# Nanobody recognition of a loop and its flanking helices in a Vibrio MerR regulator

A phenylalanine, next to a proline in a loop between helices, is the landmark of this site on a MerR family transcriptional regulator from Vibrio. The binder is a 116-residue nanobody. Every structure here is a model, and every statement about binding rests on a computed assessment of the interface, not a measurement.

Target sequence: MLIGAFSKQYNVTERTIRHYESIGLLPTLARNGRYRVFDQDAHQRMMFISRCKQIGLTLSEISELIPFFDAPKGERCKASLKVITDKKSVLNYEIEQKRAQLSRLEQLEKEVQQRIANTC

Starting binder: EVQLVESGGGLVQAGGSLRLSCAASGSVSSIRRMGWYRQAPGKQRVVVASISSDGDTFYSNSVKGRFTISRDNAKNTVYLQMNSLKPEDTAVYYCWLTLSSGGFYWGQGTQVTVSS

Predicted starting complex, target first:
Amino acid sequence: MLIGAFSKQYNVTERTIRHYESIGLLPTLARNGRYRVFDQDAHQRMMFISRCKQIGLTLSEISELIPFFDAPKGERCKASLKVITDKKSVLNYEIEQKRAQLSRLEQLEKEVQQRIANTC
Amino acid sequence: EVQLVESGGGLVQAGGSLRLSCAASGSVSSIRRMGWYRQAPGKQRVVVASISSDGDTFYSNSVKGRFTISRDNAKNTVYLQMNSLKPEDTAVYYCWLTLSSGGFYWGQGTQVTVSS
Repeated sequence: MLIGAFSKQYNVTERTIRHYESIGLLPTLARNGRYRVFDQDAHQRMMFISRCKQIGLTLSEISELIPFFDAPKGERCKASLKVITDKKSVLNYEIEQKRAQLSRLEQLEKEVQQRIANTC
Repeated sequence: EVQLVESGGGLVQAGGSLRLSCAASGSVSSIRRMGWYRQAPGKQRVVVASISSDGDTFYSNSVKGRFTISRDNAKNTVYLQMNSLKPEDTAVYYCWLTLSSGGFYWGQGTQVTVSS
């Protein structure tokens, strides 16, 4: 399969595909003359990347999983669990930061409302 | 671009030791994790060991207690000390790394052969 058809099948730009190749998320692909040929391994890799992006993993997090792509299930599960656990910790921290921000805004809202009531 | 150069492979008798080194160069802005693959003829490529910038390590069960991974962050270099080598450790060993910006890169590999 050539890059144009691959791009359409996975709904990603050719620039994105070339980027994934350049940073090692997709393997270095065989050529047929001047054209890249996307084989079964490339399809499996792209499906994996797409699923990871759908659950909100960054390219950095996906890169941590790529070394284990062809590993036995136990090693893949351990690597996946670590990435998931770390992602949850980051998300929980971000949630607490957002809650603190909302609390500060609620307090400011009360102060402004009080000023309006005092001047009216 | 990222370049990885492995060294330290060779032929060794069973029970012997080897130390692999791998230096990273090029566009290495922030290396998150460095590690080693190995691939024996006709076998799947498997992770042997890895180490993060914070010193967090992973070892496959087949090498725990025999292999030690370490890194020198100033030199962007990872080391694999391989002790008590067995014939089943015979493989091409590939160095790899991941970047904090995203990306996975690996080298050309170095042959390790353990004779009985």

Numbering runs sequentially along each chain and follows no antibody scheme. Substitutions are always in the binder, and each variant is compared with its parent, the best design so far.

At the start, the binder's Val47 and Phe58 lie against the target's Phe68, while its Tyr37, Val47 and Trp96 meet the neighbouring Pro67. Arg33 of CDR1 forms a salt bridge with target Glu64, and CDR3 runs along target Ile23, Ser60 and Ser63.

## CDR3 and the surface around target Ile23 and Phe68

The predicted affinity conferred by S52D, S100G, G102E and F104V exceeds that of the starting design. In CDR3, Gly102 only grazed the target, whereas Glu102 hydrogen-bonds to its His19 and packs against its Ile23, Leu59 and Ser60. Val104 retains the main-chain hydrogen bond of Phe104 to target Ile23, still covers Ile66 and Pro67, and adds Ser63. Gly100 gives up a backbone bond to target Ser60, and Asp52 in CDR2 just reaches target Lys82. Elsewhere, binder Arg32 gains a salt bridge to target Asp86, while Tyr37 and Val47 leave target Pro67. No substitution can be credited alone, and all four are carried forward.

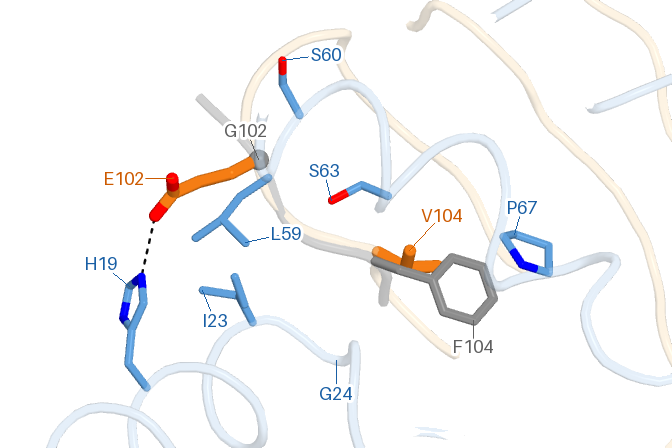
F104V and G102E beside target His19, Ile23, Ser60 and Pro67, with old side chains gray, new ones orange and target residues blue. Throughout, dashed lines are the polar contacts of just the one model drawn; the text goes by what most predictions agree on, which may be fewer bonds.

The F58L, Y59A, W96F and G103A variant is predicted to lose much of its affinity, and cannot be placed reliably on the target. In the parent, Phe58 of CDR2 packs against target Phe68 and Glu75, and Trp96 of CDR3 against Pro67 and Phe68. Shrinking both plausibly uncovers this hydrophobic patch, although the alanines may also contribute.

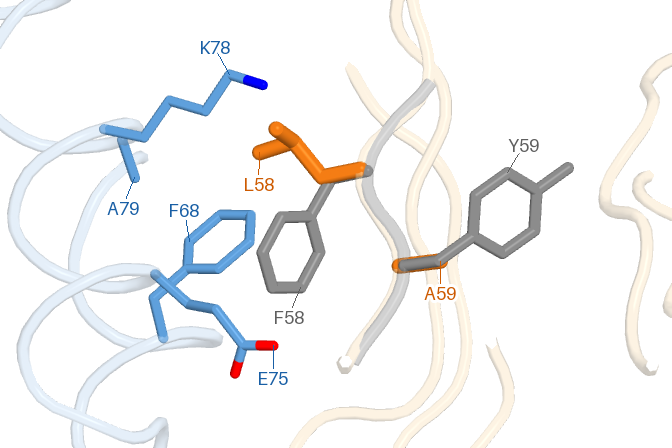
F58L and Y59A, overlaid on the parent's pose, near target Phe68 and Glu75.

When G100N, E102G and V104T are introduced, modelled binding is greatly weakened and no dependable pose emerges. Gly102 has no side chain to reach target His19. Threonine has the shape of valine but would bring a hydroxyl to the target's nonpolar Ile66 and Pro67, a possible further cost.

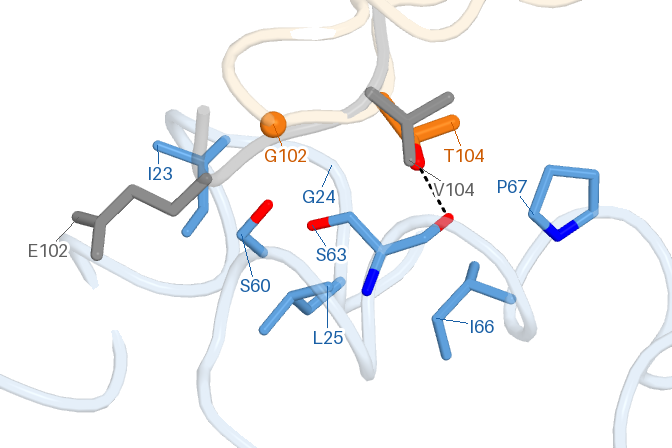
V104T and E102G near target Ile23, Ser63, Ile66 and Pro67.

## CDR1, CDR2 and the charged rim

With R32S, R33Y and G103T, predicted affinity falls far below the parent's, and the binder's position is uncertain. The two CDR1 arginines pair with the target's Asp86 and Glu64 respectively, and neither serine nor tyrosine can supply the charge for those salt bridges.

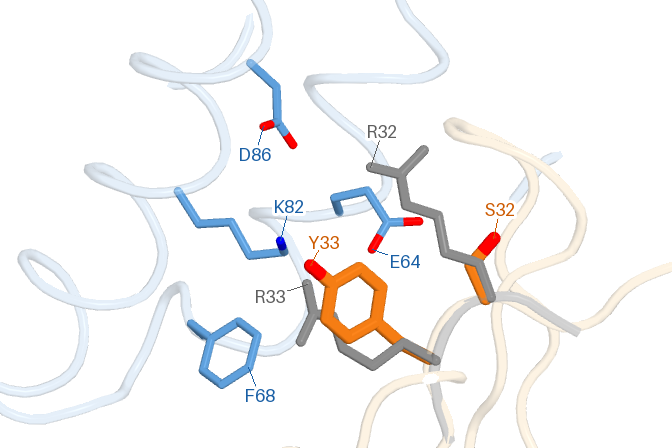
R33Y and R32S, overlaid on the parent's pose, near target Glu64, Phe68 and Asp86.

The D52W, Y59R and S101Y variant also suffers a large predicted loss, with no trustworthy pose. The original residues only brush the target, at Lys82, Glu75 and the Ser60–Ser63 stretch respectively. Lost contacts therefore explain little, though the new side chains may be too bulky for these margins.

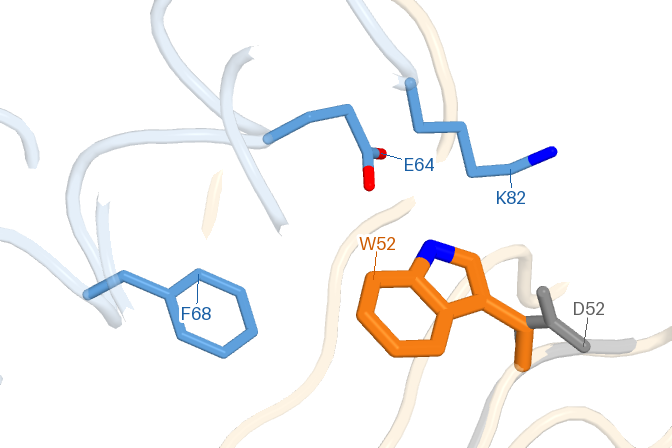
D52W, overlaid on the parent's pose, near target Glu64, Phe68 and Lys82.

## CDR3 along target Ser63 and Glu64

When T98S, S101N, G103Y and V104L are introduced, predicted binding is weakened, though a pose is retained. Ser98 lacks the hydrogen bond and packing of Thr98 against target Glu64. The backbone bond to target Ser63 passes from Gly103 to Asn101, Tyr103 rests on target Ile23, and Leu104 leaves Ser63 and extends to Gly24 and Leu25. The new packing apparently fails to repay what is lost.

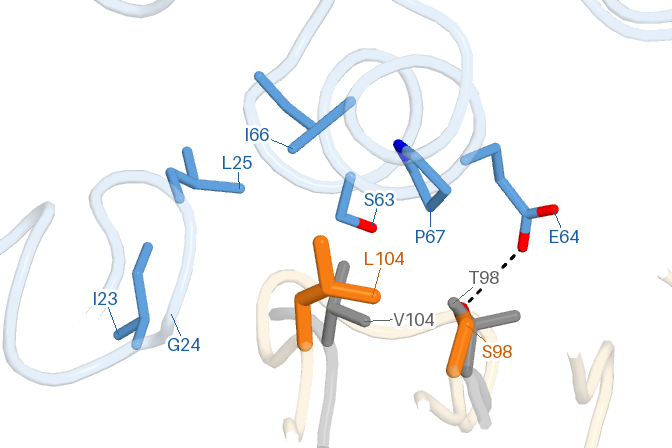
V104L and T98S among target Ile23, Leu25, Glu64 and Ile66.

The affinity computed for R32H, F58N and T98R trails the parent's by a wide margin, and no reliable complex is obtained. Each removes an established interaction with the target: Arg32 with Asp86, Phe58 with Phe68, and Thr98 with Glu64. Arginine could in principle pair with Glu64, but may be too long for the space threonine occupies.

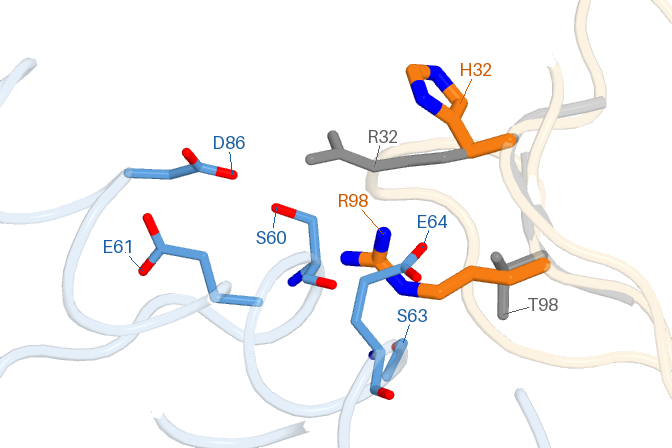
T98R and R32H, overlaid on the parent's pose, near target Ser63, Glu64 and Asp86.

The G100R, E102G and V104H variant loses heavily in predicted affinity and has no well-defined placement. The reach of Glu102 to target His19 is again removed, and a polar ring replaces the valine on target Ile66 and Pro67. Either change, or the bulk of Arg100, could be responsible.

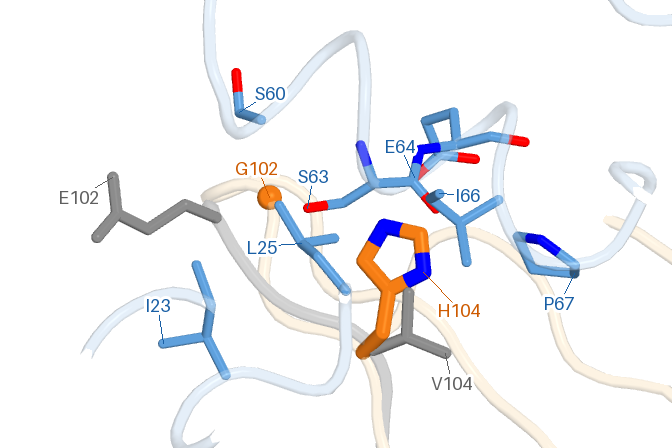
V104H and E102G, overlaid on the parent's pose, near target Ile23, Ile66 and Pro67.

When S101E is introduced alone, predicted binding is improved, and the substitution is kept. Like the serine, Glu101 only skims target Ser60 and Ser63, so its own contacts do not explain the gain. The differences lie elsewhere: the binder's framework Arg45 now hydrogen-bonds to the backbone of target Pro67 and packs against Phe69 and Asp70, while Glu102 eases off target Ile23 and Trp106 off Ile66. This suggests a small reseating of the binder.

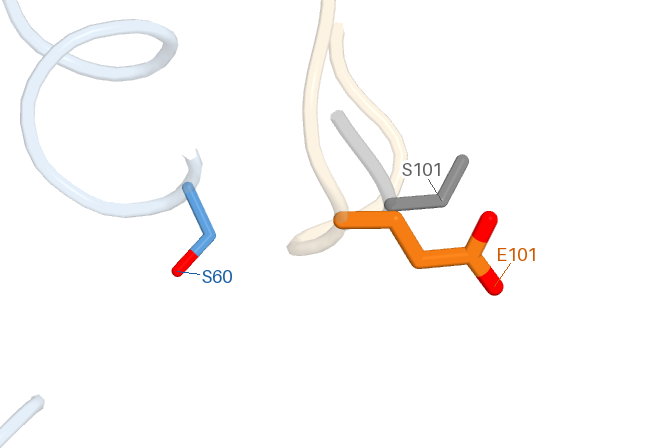
S101E beside target Ser60.

## The Phe68 loop and its neighbouring helices

The affinity expected from V28I, S50P and Y105R surpasses the parent's. Tyr105 had no persistent contact, whereas Arg105 hydrogen-bonds to the backbone of target Ile23, an interaction suited to a long hydrogen-bond donor. Pro50 in CDR2 lies against target Phe68 as serine did, but with a nonpolar ring; position 28 stays clear of the target. Binder Arg33 and Gln44 gain bonds to the backbones of target Ala79 and Asp70 respectively. Binder Asp56 loses a salt bridge to target Lys82, but the like-charged Arg45 residues of the two chains also move apart. The three substitutions pass together into the parent.

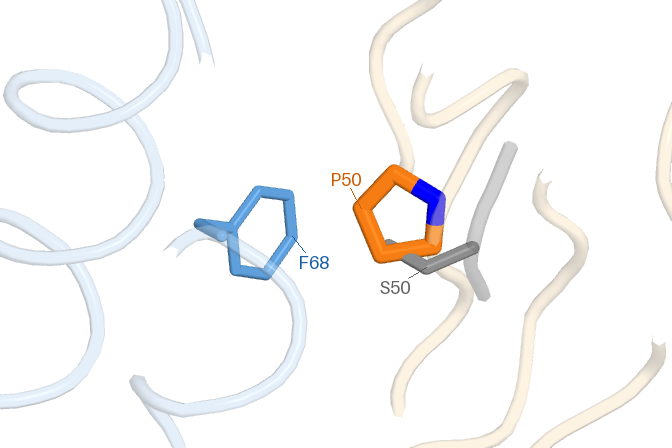
S50P against target Phe68.

The D52W, D56E, E102I and G103S variant is predicted to bind far more weakly, and its pose is unresolved. The replaced residues now touch the target lightly or not at all, so contacts offer little explanation. Tryptophan at 52 and a side chain at 103 have both accompanied earlier losses, but never in isolation.

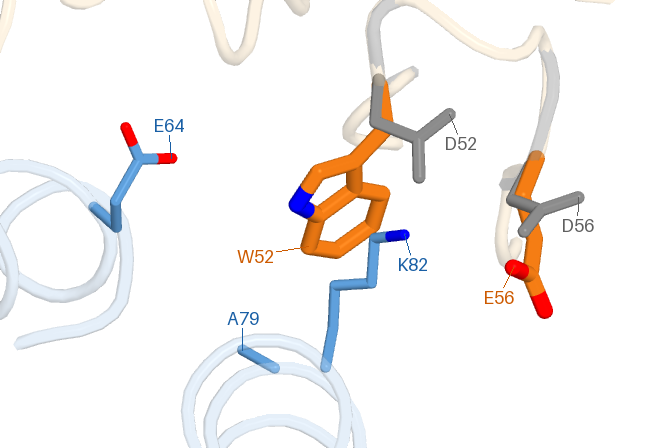
D52W and D56E, overlaid on the parent's pose, near target Glu64, Ala79 and Lys82.

When R32K, D52Q, D56E and F58P are introduced, modelled binding drops sharply and the binder shifts. Lys32, Gln52 and Glu56 behave much like their predecessors. Phe58, however, spanned target Phe68, Glu75, Lys78 and Ala79, and Pro58 only grazes Lys78. Loss of the aromatic ring is the likeliest cause, and binder Arg33 also loses its bond to target Ala79.

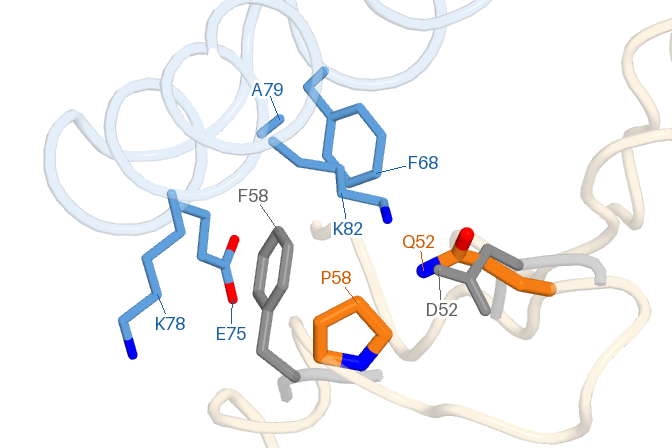
F58P and D52Q near target Phe68, Glu75, Lys78, Ala79 and Lys82.

The predicted affinity conferred by R33L, F58Y and R105L lies far below the parent's, again with a shifted pose. Leu33 packs against target Glu64 and Phe68 but cannot replace the arginine's bonds to the backbones of Glu64 and Ala79, and Leu105 loses hold of target Ile23. Tyr58 bonds to the backbone of target Pro67 and packs widely along the loop, yet the binder's Gln44 and Arg45 lose their bonds to that loop. Extensive new packing thus need not mean a better interface.

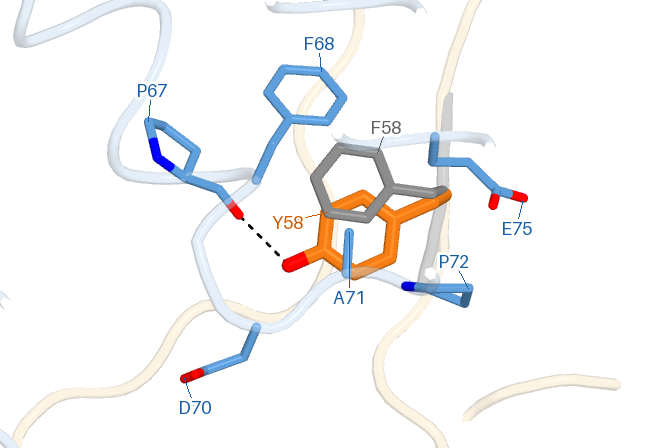
F58Y, with the old binder overlaid on the new pose, near target Pro67, Phe68, Ala71 and Glu75.

## The Ile23 and Ile66 patch and the periphery

The D52S, E102G, V104A and R105Y variant shows a steep predicted loss and no credible pose. Ala104 would cover less of target Ser63 and Ile66 than valine does, and Tyr105 gives up the arginine's bond to target Ile23. The other two substitutions restore starting residues at positions now in light contact.

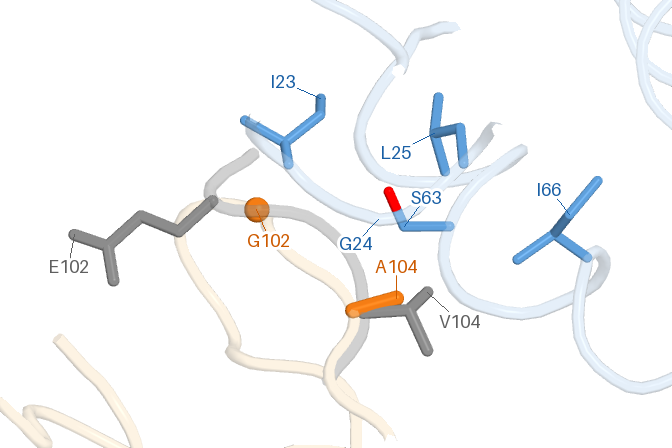
V104A and E102G, overlaid on the parent's pose, near target Ile23, Ser63 and Ile66.

When D52S, G103N and V104F are introduced, computed binding is much weakened and the placement is again doubtful. Ser52 and Phe104 were both accommodated in the starting design, so suspicion falls on Asn103, beside target Ile23 and Ser63, or on a poor fit of the ring in the altered CDR3.

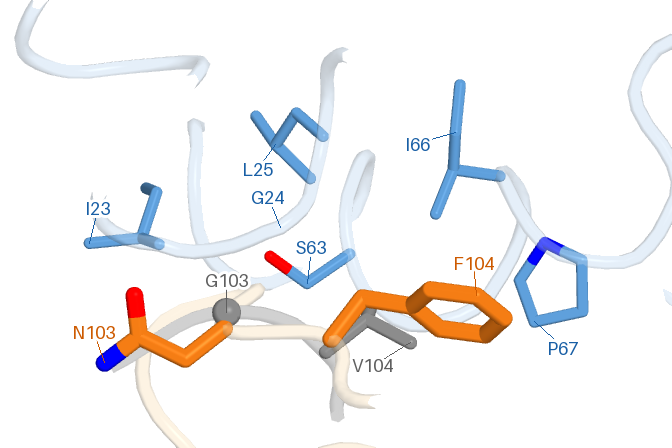
V104F and G103N, overlaid on the parent's pose, near target Ile23, Ser63, Ile66 and Pro67.

The affinity predicted with S30G roughly equals the parent's. Neither serine nor glycine at this CDR1 position makes lasting contact with the target, and the parent is retained.

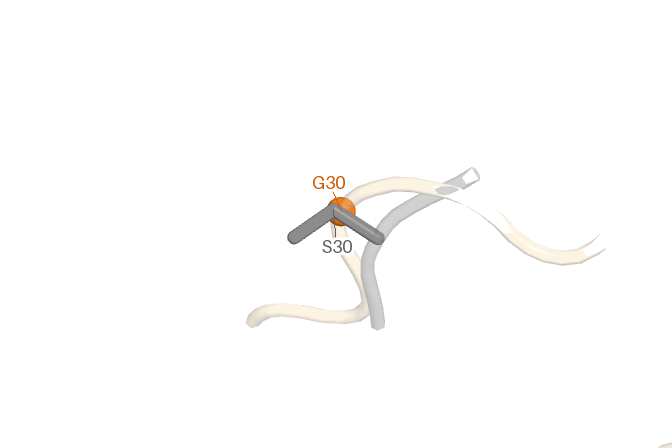
S30G, with no target residue close enough to be drawn.

## What the site asks of a binder

The best design carries V28I, S50P, S52D, S100G, S101E, G102E, F104V and Y105R. It is predicted to bind far better than the starting design, with moderate confidence in the modelled interface.

Final binder: EVQLVESGGGLVQAGGSLRLSCAASGSISSIRRMGWYRQAPGKQRVVVAPIDSDGDTFYSNSVKGRFTISRDNAKNTVYLQMNSLKPEDTAVYYCWLTLGEEGVRWGQGTQVTVSS

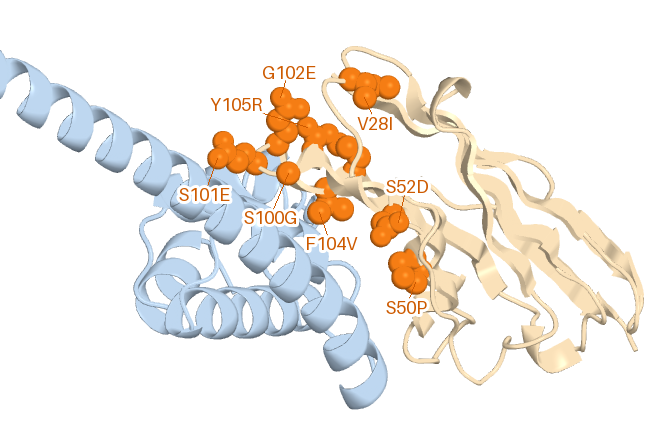
The final complex, with the target pale blue, the binder pale orange and side chains that differ from the start as orange spheres.

The predictions favor nonpolar cover for the target's Pro67 and Phe68, supplied by the aromatic Phe58 and Trp96 together with Val47 and Pro50. In CDR3 they favor threonine at 98 to bond with target Glu64, and a compact hydrophobic valine at 104, which rests on target Ile66 while its backbone pairs with Ile23. Around this core, long hydrogen-bond donors reach the target's backbone: Arg33 at Glu64 and Ala79, Gln44 at Asp70, Arg45 at Pro67, and Arg105 at Ile23. Binder Arg45 and Asp54 also form salt bridges with target Asp70 and Lys82 respectively. Glutamate is favored at 101, the only gain traced to a single substitution, and accompanies a gain at 102.

The same predictions argue against shrinking the aromatics, removing the CDR1 arginines, placing tryptophan at 52 or a polar residue at 104, and giving Gly103 any side chain. Because these changes were always made alongside others, each caution is an inference from combined substitutions.